# Designing a minibinder for a HotDog ACOT-type domain

The starting design was an 86-residue minibinder modelled against a HotDog ACOT-type domain-containing protein from Victivallales.

Target: MSQSPEQLPFFLGSRLVKELDLGVGGNLYGGRMLDFTAEQAAIHAARCTGESHPVGYRFSEFYLTRPVKAGEILDFYAGKPEFGRSSVTFSIEARVGGERALRGECTFVAIGPDGRKKALKERKP

Starting design: SSLPYLFAFGALRFEPSAYLPDDDGGQEELEKASEAQAKIYKKLHKELDKAETLEEIQKVAEKAQEASARFRAFLEDLFDRYFAHH

The two are predicted to dock like this:
């Protein structure tokens, strides 16, 4: 599988990887990588929908295609958002120096004060 | 509103040759474990599709976090065996 497919169009932000983020073997992987990704995704979902606290709903398999080391910078990108009544879905990726390290797809939902799904405030691509 | 956002819980699929040497079966072990986790998450996604409330979503997320914790423990053990001990 190609290591450097075309970049997704919407830059979300960056994260400096530190020694404290690494697991056994000196790589960033698993839970910490997923934490970084979920944070970027949640911020993007909030901005696309006007929801201050969108709820993560469904995540695809996340493909991790290269190890990430301390000192490297992860750049996060998203694809075009697709909206349902109460949800937003988009592809997400992280790159190190243009090389893709993670890809997946995210869906977030808006939940009202009654604990039930509600219509999105906004649908901003 | 003070509703929290849920953290991502998806199956992790590693490119094994990027993470492990090709000489001890570690790549196959990682692939099999990743496939098993994906099956667990596929079942949890079906439960999530039926959830109508935040409380129901959170219950599925708790199951996913338990599965993720077991997979994390597996990964830590696997990488320790191949990078600390060869």

Binder Ala11, Arg13 and Glu15 formed backbone hydrogen bonds along the target strand bearing Phe62 and Leu64, with binder Tyr19 resting against the following loop. The binder's first helix met target Arg58 through His45, Leu48 and Asp49. Its second helix reached target Gly115 at one end and Val24, Gly25 and Tyr29 at the other.

All structures, and all gains, losses and ties in binding, were computed rather than measured. Each mutant was made from the best design so far.

## 1. Pro4Phe and Ala8Lys

Relative to the start, Pro4Phe with Ala8Lys did essentially nothing to predicted binding. Binder Pro4 had only grazed target Val55, whereas phenylalanine lay against target Ala42, His53 and Pro54. Binder Lys8 formed a salt bridge to target Asp35, which alanine could not do. The added contacts did not explain the tie, and the starting design was retained.

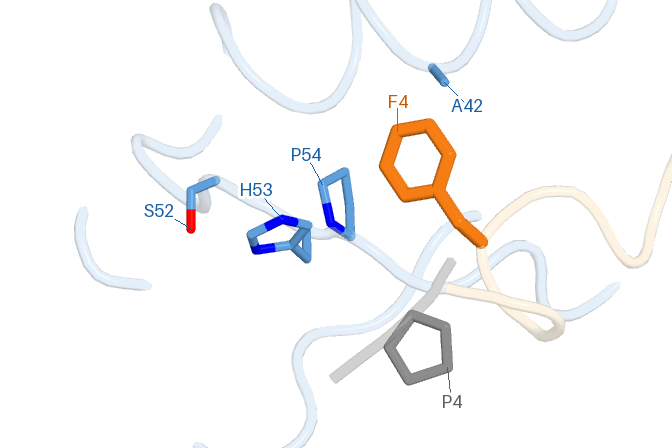
Pro4Phe near target Ala42, His53 and Pro54, with the old binder laid onto the new pose (old side chain gray, new orange, target residues blue). In every panel, a dashed line is a polar contact in that particular model; some don't hold up in repeat predictions, and the text doesn't count them.

## 2. Asp49Trp and Phe79Leu

Benchmarked against the start, the Asp49Trp and Phe79Leu mutant ranked lower for predicted binding. Tryptophan gave up the salt bridge to target Arg58, and leucine lost the phenylalanine's hold on target Val24 and Tyr29. Losing either the charge pair or the ring's reach could have been responsible. Neither edit was kept.

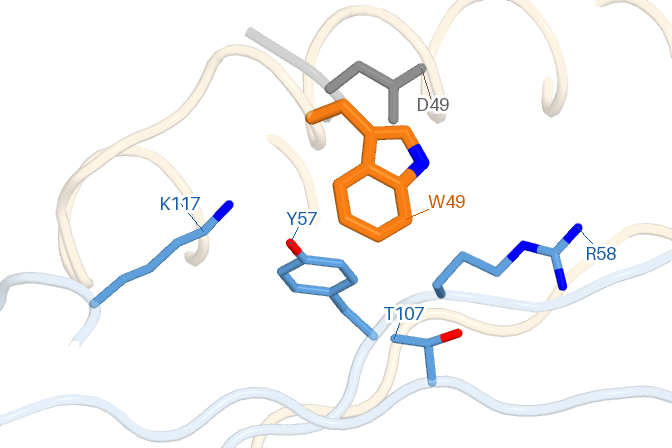
Asp49Trp near target Tyr57, Arg58, Thr107 and Lys117.

## 3. Phe14Tyr, Glu15Ser and Tyr19Arg

For Phe14Tyr, Glu15Ser and Tyr19Arg together, predicted binding was far lower. The original residues had covered target Tyr29 and the stretch from Leu64 to Pro67. The mutant could not be placed reliably, so there were no new contacts to interpret, and it was dropped.

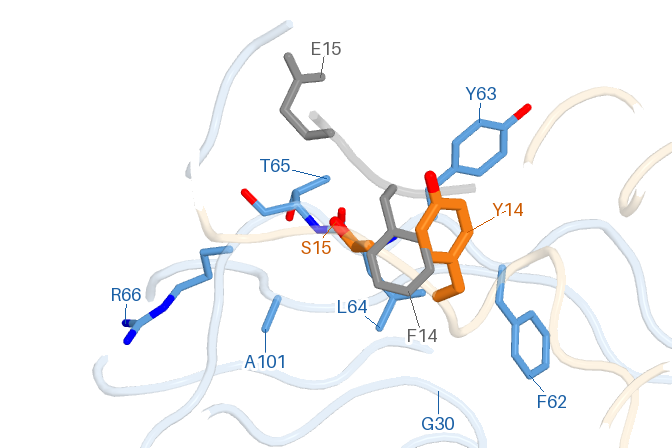
Glu15Ser and Phe14Tyr laid onto the earlier pose, near target Tyr63, Leu64 and Thr65.

## 4. Phe14Val, Leu54Ile and Phe83Val

With Phe14Val, Leu54Ile and Phe83Val, the complex was predicted to be about as stable as before. Binder Val14 kept target Leu64 but lost Tyr29, and binder Val83 only skimmed target Gly25. Binder Ile54 stayed on target Gly115 and added Val55 and Ile111. Packing gains may have offset losses, and the starting design remained.

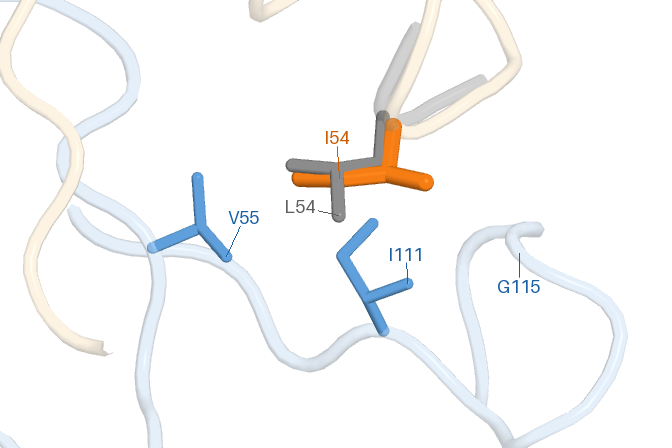
Leu54Ile beside target Val55, Ile111 and Gly115.

## 5. Tyr5Trp and Tyr19Gln

In the model, the Tyr5Trp and Tyr19Gln mutant looked like a far worse binder than the start. Binder Tyr5 had leaned on target Pro54, and binder Tyr19 on target Leu64, Arg66 and Pro67. No trustworthy pose emerged to show whether added bulk or a lost ring mattered. The edits were discarded.

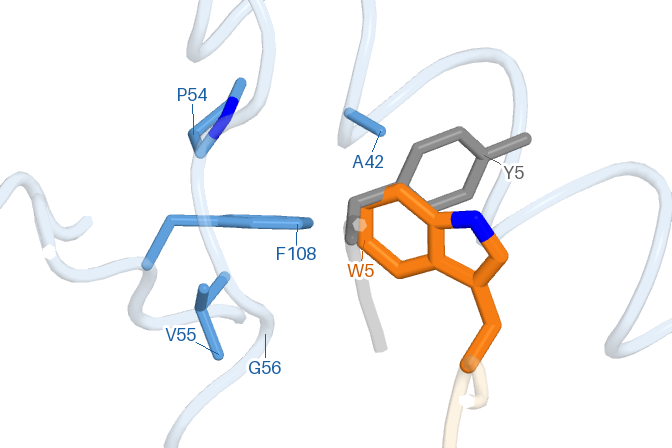
Tyr5Trp laid onto the earlier pose, near target Pro54, Val55 and Gly56.

## 6. Phe14Tyr and Asp49Glu

The Phe14Tyr and Asp49Glu mutant was expected to bind more strongly than the start. Binder Tyr14 kept target Leu64 but lost Tyr29, while binder Glu49 preserved the salt bridge to target Arg58. Elsewhere, binder Leu12 gained target Leu34, and binder Ala38 met target Glu61. The longer acid or the added hydroxyl may have improved the overall fit. Both edits were carried forward.

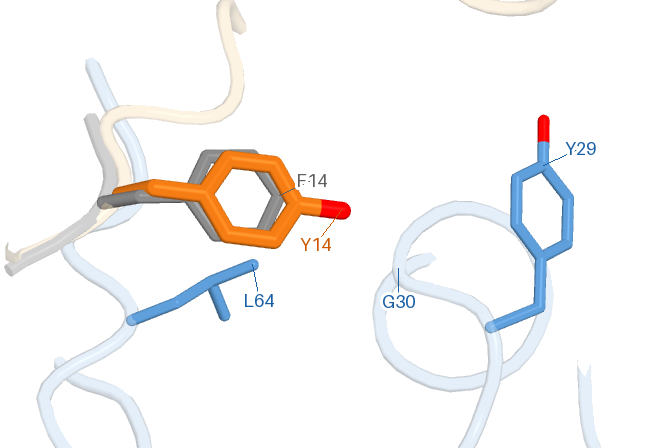
Phe14Tyr beside target Tyr29, Gly30 and Leu64.

## 7. Tyr14Phe and Glu55Asp

Relative to the best design so far, Tyr14Phe with Glu55Asp reduced predicted binding. Phenylalanine still touched target Leu64, but binder Leu12 lost target Leu34. Neither acid at binder position 55 engaged the target consistently, which suggested that the tyrosine mattered, although aspartate's poorer helix propensity could also have contributed. Mutant 6 stayed in place.

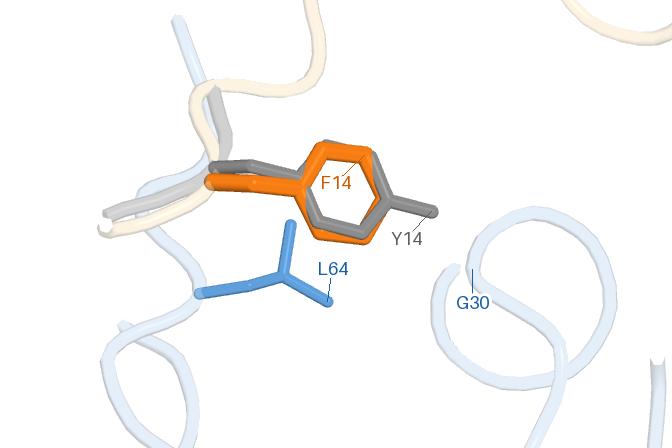
Tyr14Phe beside target Gly30 and Leu64.

## 8. Phe9Lys and Phe79Asp

Benchmarked against mutant 6, Phe9Lys with Phe79Asp ranked lower for predicted binding. Binder residue 9 traded target Tyr57 for contact with Leu34 and a salt bridge to Asp35. Binder Asp79 stayed against target Val24 and hydrogen-bonded to the Gly25 backbone. Placing a charge against nonpolar valine may have cost more than these bonds returned. The pair was dropped.

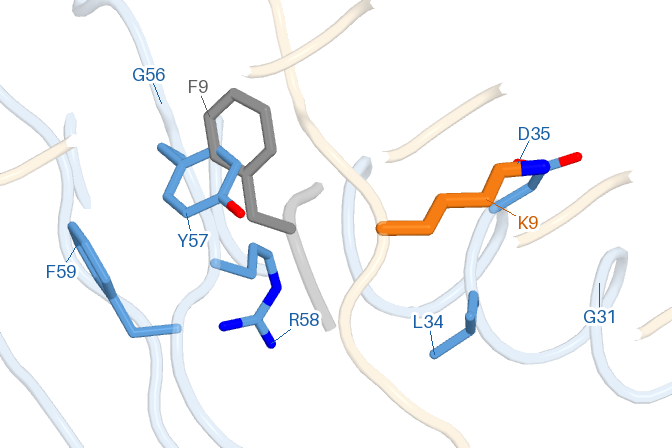
Phe9Lys near target Leu34, Asp35 and Tyr57.

## 9. Ser2Asn, Ala8Lys and Phe9Ile

For Ser2Asn, Ala8Lys and Phe9Ile together, predicted binding was higher. Binder Asn2 turned a glancing contact with target His53 into a hydrogen bond through its backbone. Where alanine had scarcely reached, binder Lys8 lay along target Leu34, Ala38 and Phe59 and paired with Asp35. Binder residue 9 exchanged packing against target Tyr57 for a backbone hydrogen bond with Phe59.

Lysine's hydrocarbon stem and charged tip seemed suited to this patch, but its tie in mutant 1 suggested that context mattered. All three edits were carried forward.

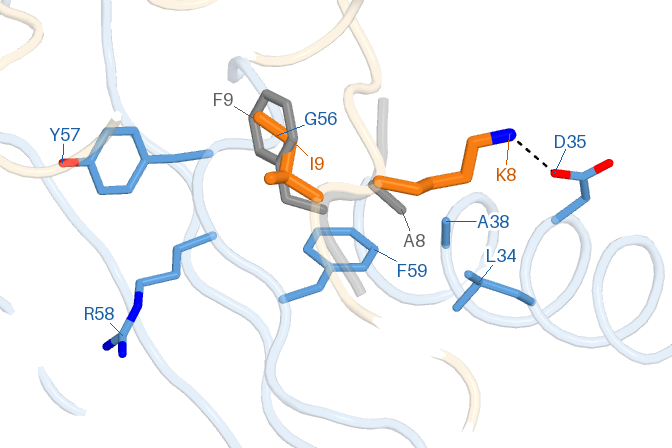
Ala8Lys and Phe9Ile near target Leu34, Asp35, Ala38 and Phe59.

## 10. Lys8Ala and Tyr19Phe

With Lys8Ala and Tyr19Phe, the complex was predicted to be less stable. Binder Ala8 retained only target Leu34, forfeiting the salt bridge. Binder Phe19 preserved the ring's packing but, lacking a hydroxyl, lost the hydrogen bond to the target Arg66 backbone. Either loss could have explained the decline. Mutant 9 remained the best design so far.

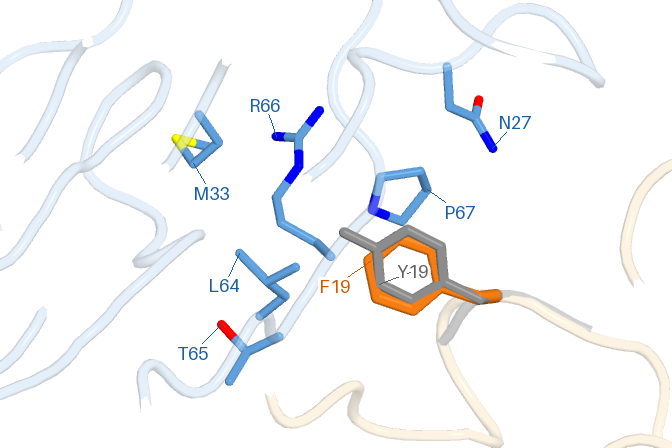
Tyr19Phe beside target Leu64, Arg66 and Pro67.

## 11. Leu3Tyr and Phe79Glu

As modelled, the Leu3Tyr and Phe79Glu mutant looked like a far worse binder than mutant 9. Binder position 3 was peripheral before and after. Binder Glu79 only brushed target Val24, where the ring had sat, and binder Glu76 lost that contact too. This again suggested that an acid replaced the ring poorly. Neither edit was kept.

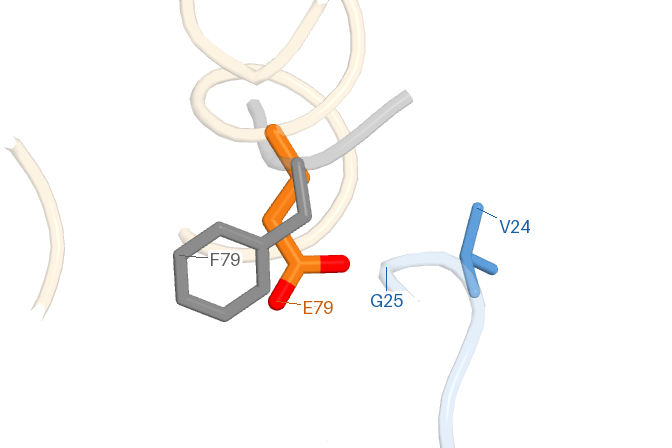
Phe79Glu beside target Val24 and Gly25.

## 12. His45Asp and Leu48Tyr

The His45Asp and Leu48Tyr mutant was expected to bind much less strongly. Binder His45 had lain against target Arg58 and hydrogen-bonded to the Phe59 backbone, but aspartate hardly reached either. Binder Tyr48 still touched target Tyr57 but lost its hydrogen bond there and its contact with target Arg58. Fit around this arginine apparently mattered more than another opposite charge. The mutant was set aside.

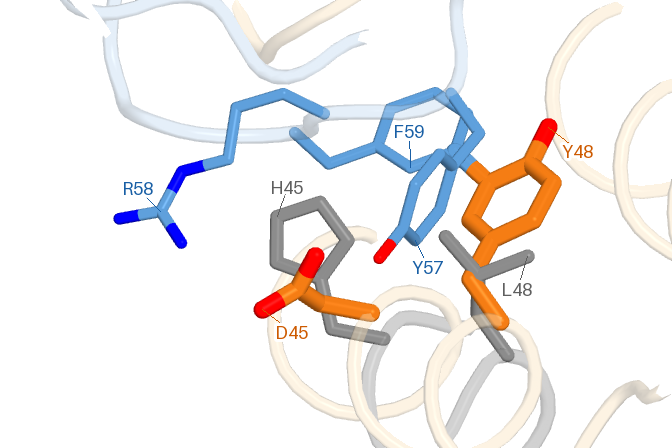
Leu48Tyr and His45Asp beside target Tyr57, Arg58 and Phe59.

## 13. Glu76Asp and Phe83Tyr

Relative to mutant 9, Glu76Asp with Phe83Tyr improved predicted binding. The shorter acid still met target Val24. Binder Tyr83 covered target Val24 as well as Gly25, where phenylalanine had reached only the glycine. Fuller coverage of this loop may have helped, though the edits were not tested separately. Both were carried forward.

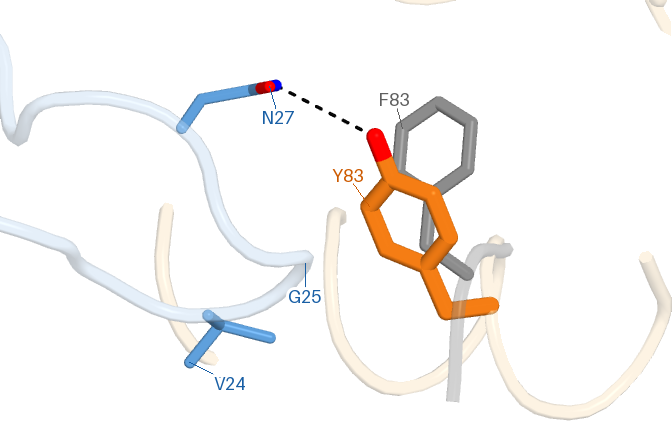
Phe83Tyr beside target Val24, Gly25 and Asn27.

## 14. Leu6Ala, Arg13Phe and Glu15Asp

Benchmarked against mutant 13, the combination of Leu6Ala, Arg13Phe and Glu15Asp ranked far lower for predicted binding. Binder Ala6 lost the leucine's contacts with target Ala38, Glu39 and Phe108. Binder Phe13 lost the salt bridge to target Glu61, and binder Asp15 no longer reached target Thr65. The strand's backbone bonds survived, suggesting that they needed side-chain support. The edits were dropped.

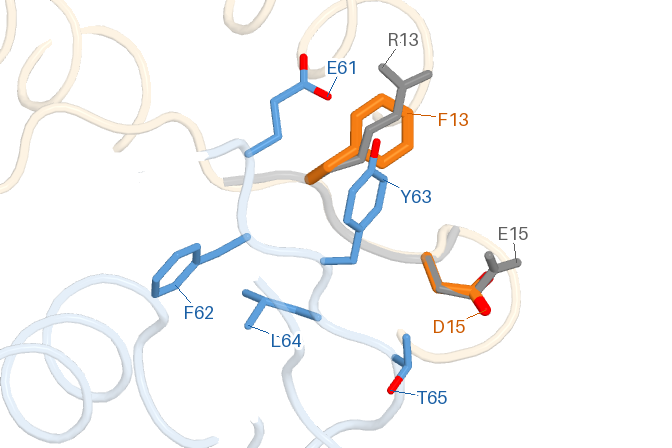
Arg13Phe and Glu15Asp along target Glu61 through Thr65.

## 15. Phe7Ile, Leu12Met and Ala38Ile

For Phe7Ile, Leu12Met and Ala38Ile together, predicted binding was lower. Binder Ile7 kept target Val55 and added a backbone bond to Gly56, while binder Met12 matched the leucine's contacts. Binder Ile38 pressed against target Glu61, which lost its salt bridge to binder Arg13. Crowding of that pair was one possible cause. Mutant 13 was retained.

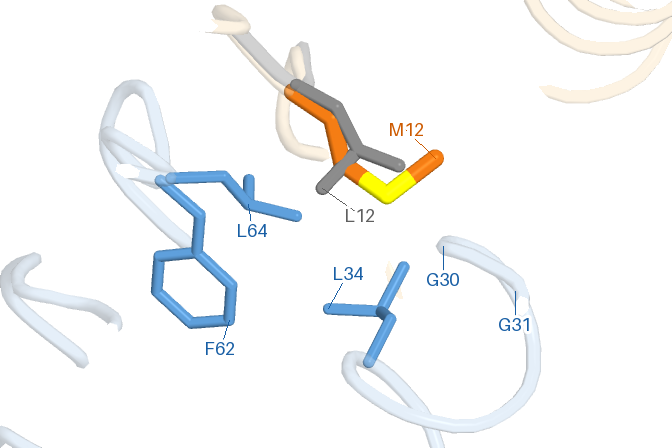
Leu12Met near target Gly30, Leu34 and Leu64.

## 16. Ile9Val and Arg72Gly

With Ile9Val and Arg72Gly, the complex was predicted to be less stable. Binder Val9 kept the backbone bond to target Phe59, but binder Gly72 largely lost the arginine's contact with target Tyr29. Glycine may also have loosened the helix. Neither edit was kept.

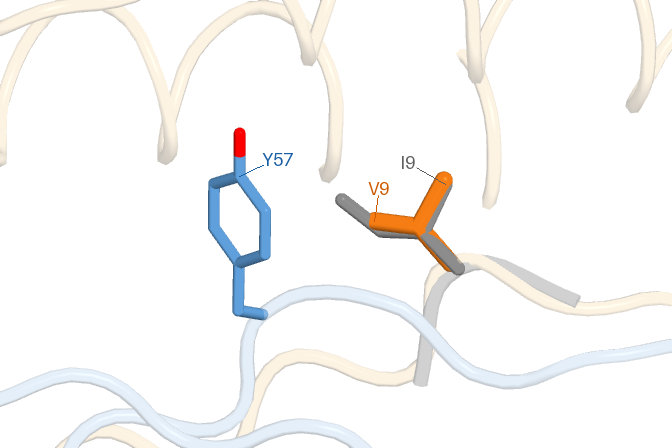
Ile9Val beside target Tyr57.

## The final design and what the target wants

Mutant 13 was the overall best, with predicted binding far above the start and a confidently modelled interface. It carried Ser2Asn, Ala8Lys, Phe9Ile, Phe14Tyr, Asp49Glu, Glu76Asp and Phe83Tyr.

Final design: SNLPYLFKIGALRYEPSAYLPDDDGGQEELEKASEAQAKIYKKLHKELEKAETLEEIQKVAEKAQEASARFRAFLDDLFDRYYAHH

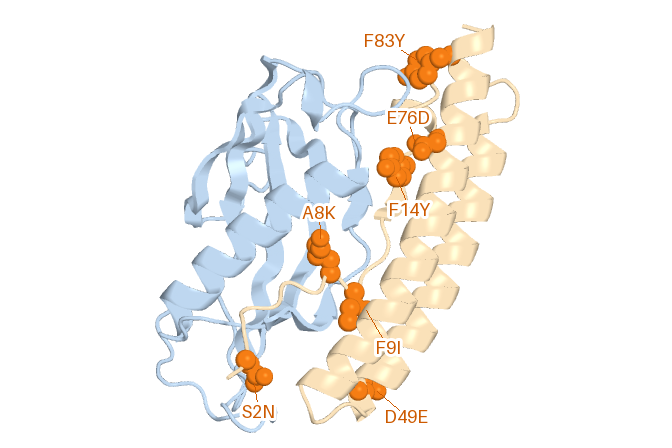
The final complex, with the target pale blue, the binder pale orange and side chains that differ from the start as orange spheres.

Because edits always came in groups, preferences at single positions remained inferences. The predictions favored backbone pairing from binder positions 5, 9, 11, 13 and 15 to target Gly56, Phe59, Phe62 and Leu64. Supporting it were nonpolar leucines at binder positions 6 and 12, positive side chains at 8 and 13 facing target Asp35 and Glu61, and tyrosines at binder positions 14 and 19 that both packed and hydrogen-bonded.

On the helices, the predictions favored binder His45, Leu48 and an acid at 49 near target Arg58, and aromatic rings at binder positions 79 and 83 over target Val24 and Gly25. They disfavored mutants that replaced binder Tyr19 or Phe79, broke the salt bridges, disturbed the fit around target Arg58, or cut contacting side chains back to alanine or glycine.